# Tuning a nanobody against a DUF3892 protein

The target is a small DUF3892 domain-containing protein from Lactobacillaceae. The site combines a helical face, rich in aromatic and basic side chains, with a short strand near the C-terminus.

Target sequence: MSENVFFNPGQAVASSFDYHEAYVAAKIYRQKNNHELLLVQEKGTGKPYYVFDAAATKDNNQPTKNYHLVNRLK

Starting nanobody: QVKLQESGGGLVQPGESLTLSCAVSVRIESIVEFGWYRQAPGKQREMVASILYDYPPYYLDSVKGRFTVSRDNTKNTVKLQMNSLKPEDTAIYYCNADSSPNGRLHEYWGQGTQVTVSS

Numbering runs sequentially along each chain rather than following an antibody scheme. Every structure and change in binding here is computed, not measured. Each mutant is compared with the parent, meaning the best design so far. The starting nanobody has no reliable pose on the target.

## 1. Y58F + D98T

When you put Y58F + D98T into the binder, predicted affinity falls. The mutations remove a hydroxyl from CDR2 and a negative charge from CDR3. Neither parent nor mutant docks convincingly, so contacts cannot explain the drop.

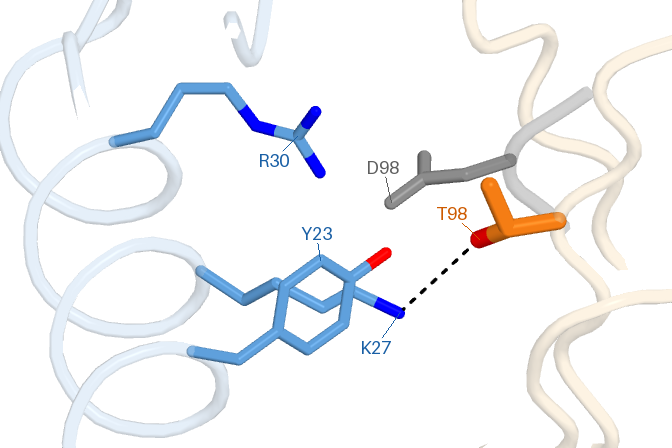
D98T near target Y23, K27 and R30, with the old side chain gray, the new one orange and target residues blue. Each close-up shows one of several predicted models, with close polar atoms joined by dashes; the text goes by what most predictions agree on, which may be fewer bonds.

## 2. E107Y

E107Y comes with a predicted loss of affinity. Placement is still uncertain, but giving up a CDR3 acid may be costly against a site with so many basic residues.

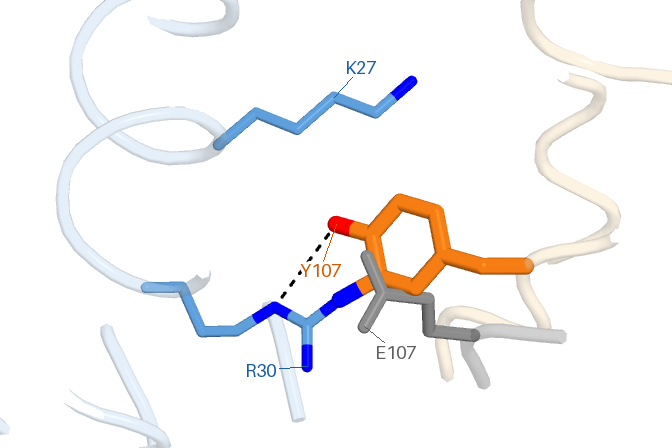
E107Y near target K27 and R30.

## 3. L52N

With L52N, the binder is expected to bind less readily. A hydrophobic CDR2 side chain becomes a polar amide, with no dependable pose to show why that matters.

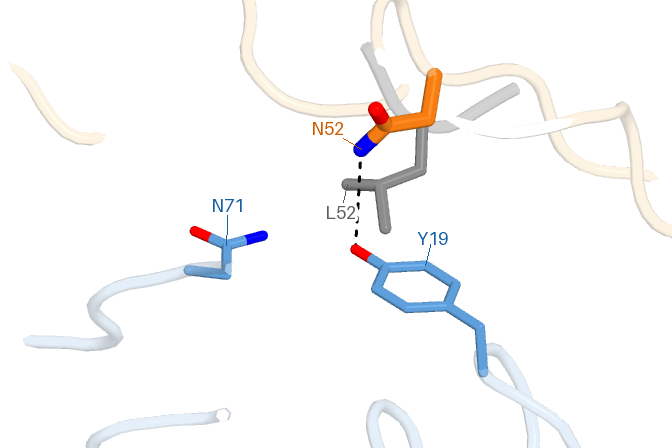
L52N near target Y19 and N71, with the old binder laid onto the new pose.

## 4. L52K

When L52K is applied, modelled binding weakens. Again there is no trustworthy pose, though two polar replacements now suggest that this position prefers something hydrophobic.

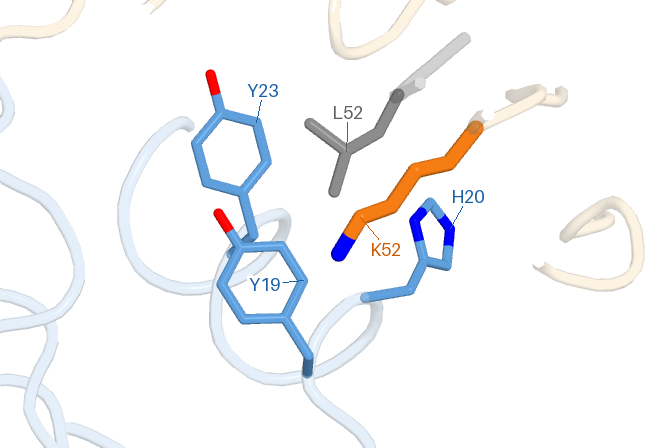
L52K near target Y19, H20 and Y23.

## 5. R104E

In this binder, R104E boosts predicted binding. A well-defined pose appears, with CDR3's E104 lying against target R72 and K74 and forming a salt bridge to K74. Reversing the charge plausibly turns repulsion into attraction. This mutant becomes the parent.

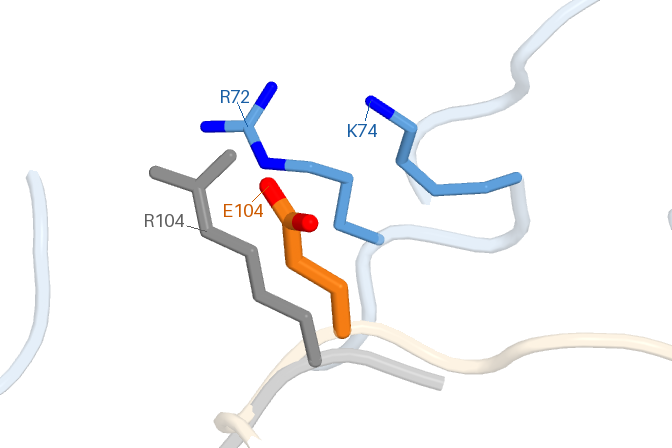
R104E near target R72 and K74.

## 6. L52Y + L105V

L52Y + L105V is predicted to be highly detrimental to binding, and the pose dissolves. In the parent, L52 nestles against target Y19, H20 and Y23. Binder L105 touches target Y23, N71 and L73 while hydrogen bonding, backbone to backbone, with R72 and K74. Either change could be responsible.

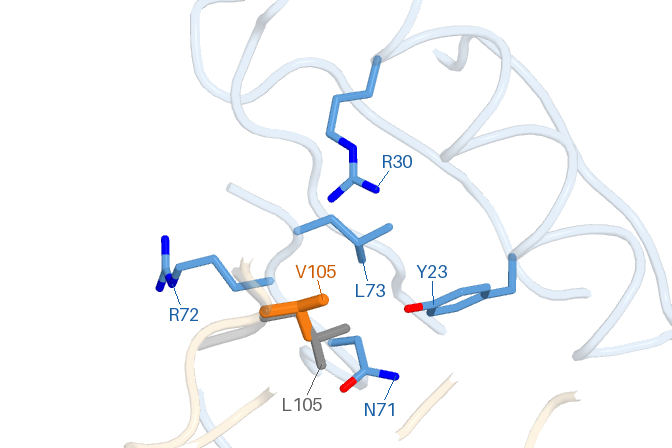
L105V near target Y23, R30, N71, R72 and L73.

## 7. L52I + Y58V + E104L

Put in L52I + Y58V + E104L, and predicted affinity plummets. No clear pose survives. The mutations reshape binder position 52, remove the ring resting on target H20 and V24, and delete the acid paired with target K74. Their costs cannot be separated.

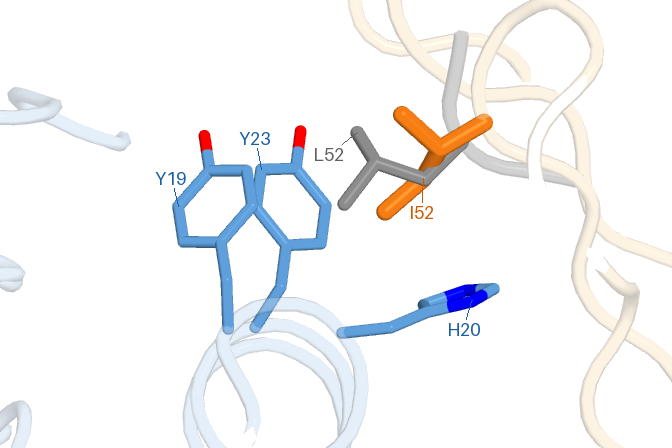
L52I near target Y19, H20 and Y23, with the mutant laid onto the earlier pose.

## 8. E33F + L105V

E33F + L105V brings a large predicted gain in affinity. In CDR1, F33 gives up glutamate's salt bridge to target K27 but still lies against Y23 and K27, where a ring may pack well on the tyrosine and the lysine's aliphatic stem. Binder V105 leaves target Y23 yet keeps both backbone bonds, and valine generally suits strand-like pairing.

Elsewhere, binder M47 gains a backbone hydrogen bond to target Q31 and binder Y55 reaches target H20, while binder S50 and P56 lose their bonds to H20. Credit is shared, but L52Y now looks the likelier culprit in mutant 6. Both mutations carry forward.

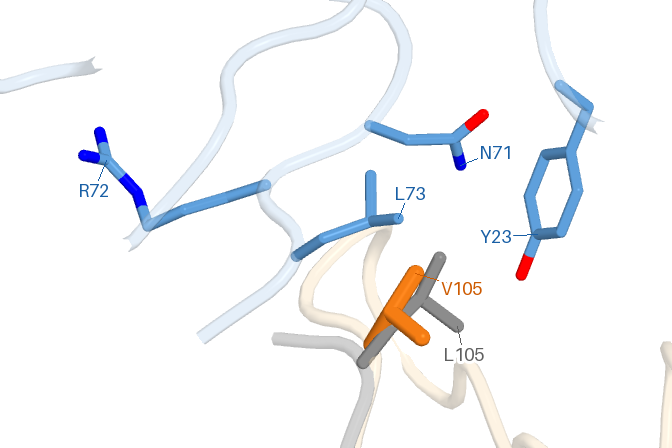
L105V near target Y23, N71, R72 and L73.

## 9. Y58V

Carrying Y58V, the binder is predicted to bind less readily. The valine touches target H20 instead of V24. Binder S50 and P56 regain their H20 bonds, while framework residues Y37, R45 and M47 lose contacts with target Q31. The smaller side chain may let the nanobody tip toward one end of the helix.

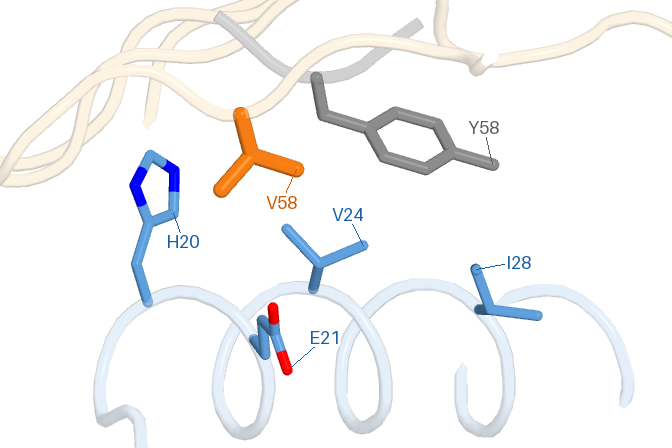
Y58V near target H20, E21, V24 and I28.

## 10. Y53W + E104W

When Y53W + E104W is applied, binding should weaken, by prediction. In CDR2, W53 loses the tyrosine's hold on target Y19. Binder W104 leans on target R72, but the K74 salt bridge is gone, as is binder V105's backbone bond to K74. Extra aromatic surface apparently cannot replace these contacts.

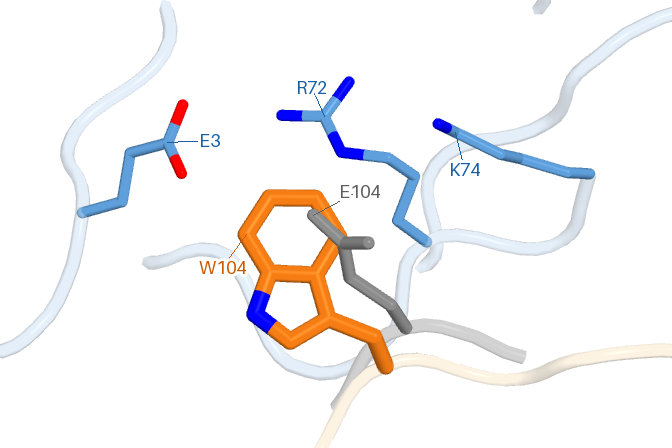
E104W near target E3, R72 and K74.

## 11. S100K

S100K leaves predicted binding essentially unaltered. The CDR3 serine only grazes target N71, and lysine merely brushes V70 and N71, suggesting a peripheral position. The parent stays.

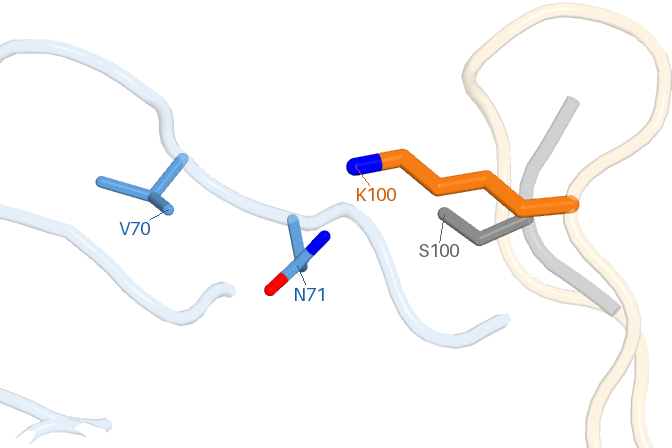
S100K near target V70 and N71.

## 12. Y58H + S100K + H106Y

Y58H + S100K + H106Y is predicted to benefit binding. Binder H58 keeps a ring on target V24, and K100 remains marginal. CDR3's Y106 packs against target K74, which histidine hardly reached. Binder M47 adds contact with target I28, although V105 loses packing on target N71 and R72.

Since S100K was neutral alone, the gain probably involves one or both ring swaps. All three mutations enter the parent.

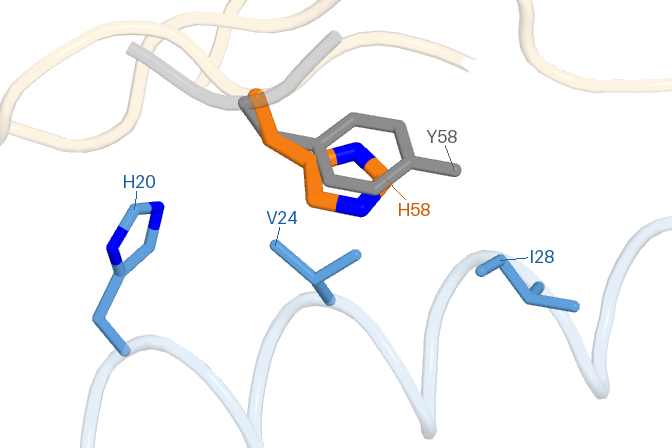
Y58H near target H20, V24 and I28.

## 13. P56H + N96Q + D98Q

Adding P56H + N96Q + D98Q makes predicted affinity fall sharply, leaving no settled pose. The parent's P56 only skims target H20, but its N96 hydrogen bonds to target K27, and its D98 forms a salt bridge with K27 and a hydrogen bond with Y23. Longer, neutral glutamines may disrupt this network, though losing the proline could also matter.

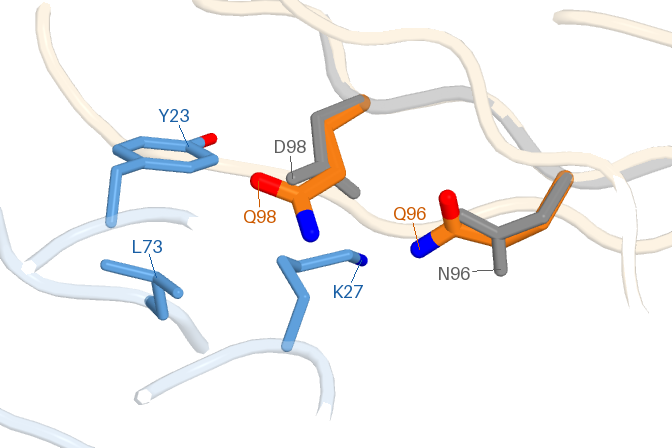
D98Q and N96Q near target Y23, K27 and L73, with the mutant laid onto the earlier pose.

## 14. D98S

D98S signals a large loss of predicted affinity. This single change is enough to unsettle the pose. Serine is too short and uncharged to reproduce aspartate's links to target Y23 and K27. Mutants with threonine or glutamine here also lost ground, consistent with a need for the carboxylate.

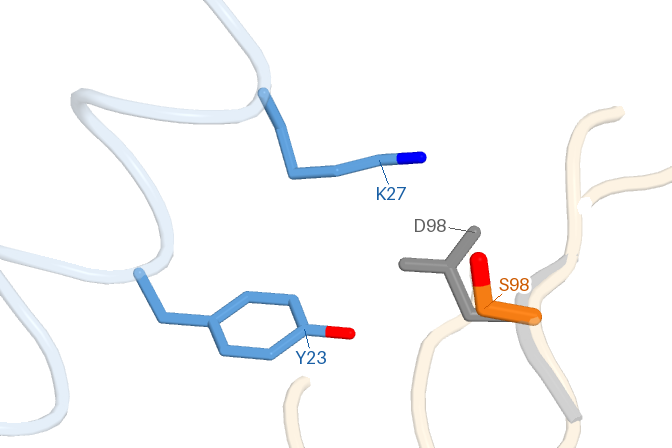
D98S near target Y23 and K27, with the mutant laid onto the earlier pose.

## 15. Y55L + V105D

With Y55L + V105D, the binder is expected to bind far less readily. In CDR2, L55 keeps target Y19 but lets go of H20. Binder D105 still bonds to target K74's backbone, but the backbone-to-backbone pairing disappears and a charge now sits against hydrophobic L73. Framework Y37, Q44 and M47 also lose their packing on target Q31, K32 and I28, respectively.

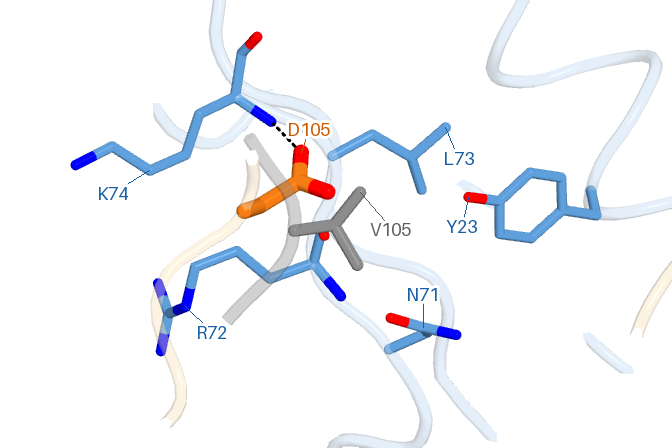
V105D near target Y23, N71, R72, L73 and K74.

## 16. L52K + E104D

Applying L52K + E104D weakens modelled binding. Binder K52 still touches target Y19, H20 and Y23, and D104 keeps the salt bridge that the parent's E104 now makes with target R72. These similar contacts explain little, although a charge among three rings may be unfavorable, and L52K also hurt alone.

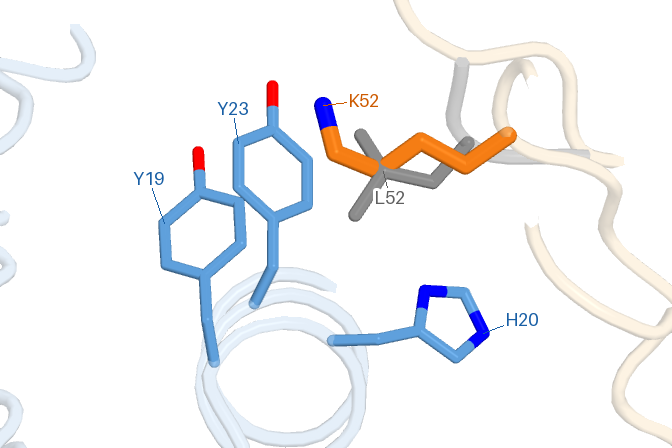
L52K near target Y19, H20 and Y23.

## 17. L52Y + K100P + E107L

In this binder, L52Y + K100P + E107L greatly reduces predicted binding. As with the earlier L52Y mutant, the pose becomes uncertain, perhaps because tyrosine crowds the target's rings. Proline also constrains CDR3, and leucine cannot make E107's salt bridges to target K27 and R30, so blame remains divided.

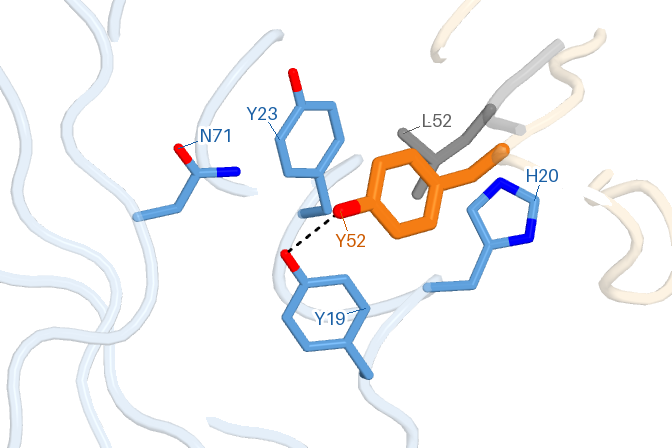
L52Y near target Y19, H20, Y23 and N71.

## 18. Y55I

Y55I is predicted to be strongly detrimental to binding. Isoleucine still touches target Y19 and H20, but the framework loses the same packing on target I28, Q31 and K32 as in the Y55L mutant. New binder contacts with target H20 and Y23 do not compensate. The tyrosine may set the angle of the whole nanobody.

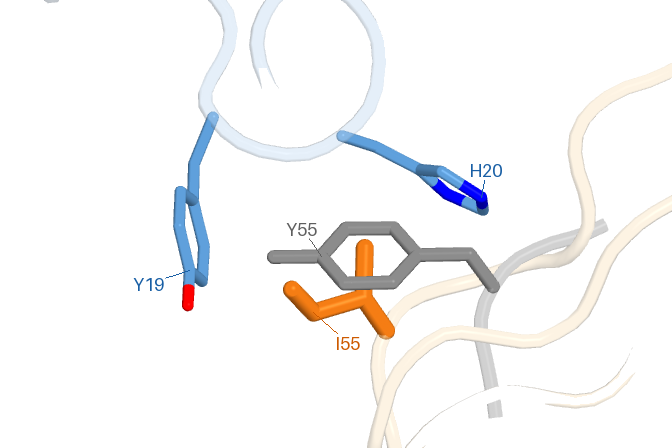
Y55I near target Y19 and H20.

## 19. V32S + Y55K + E104G

When you introduce V32S + Y55K + E104G, predicted affinity drops steeply. CDR1's S32 loses a faint contact with target Y23, binder K55 keeps target H20 but not Y19, and G104 forfeits the salt bridge to target R72. A new hydrogen bond from binder K100 to target N71 appears insufficient to offset these combined losses.

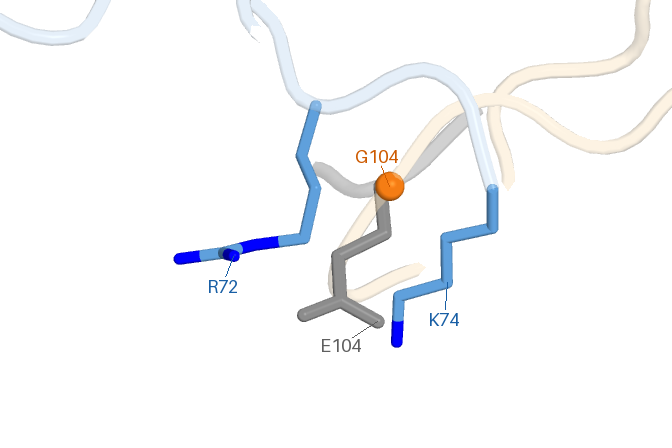
E104G near target R72 and K74.

## What this target wants

The best design is mutant 12, which carries E33F + Y58H + S100K + R104E + L105V + H106Y. It has a well-defined modelled interface and is predicted to bind far better than the start.

Final nanobody: QVKLQESGGGLVQPGESLTLSCAVSVRIESIVFFGWYRQAPGKQREMVASILYDYPPHYLDSVKGRFTVSRDNTKNTVKLQMNSLKPEDTAIYYCNADSKPNGEVYEYWGQGTQVTVSS

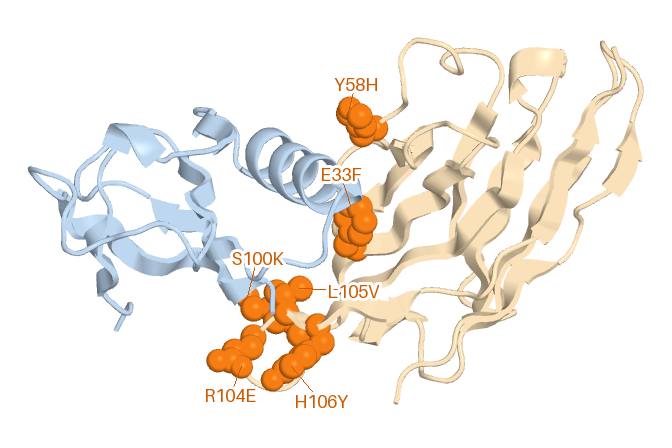
The final complex, with the target pale blue, the binder pale orange and side chains that differ from the start as orange spheres.

The predictions favor an acidic CDR3 facing the target's basic residues. Binder D98, supported by N96, holds target K27, binder E107 bridges target K27 and R30, and binder E104 sits against target R72 and K74. Next door, a hydrophobic V105 pairs its backbone with the target's, and Y106 rests on target K74.

Along the helix, they favor leucine at binder 52 among target Y19, H20 and Y23, and tyrosine at binder 55 against target Y19 and H20. Rings suit binder 58, over target V24, and binder 33, over target Y23 and K27. Framework Y37, Q44, R45 and M47 cover the helix's other end, around target Q31. Binder 100 tolerates serine or lysine.

The predictions argue against removing the CDR3 acids, placing polar or bulky residues at binder 52, or swapping the rings at 55 and 58 for aliphatic side chains. Extra bonds to target H20 look like a poor trade when they cost the framework its grip.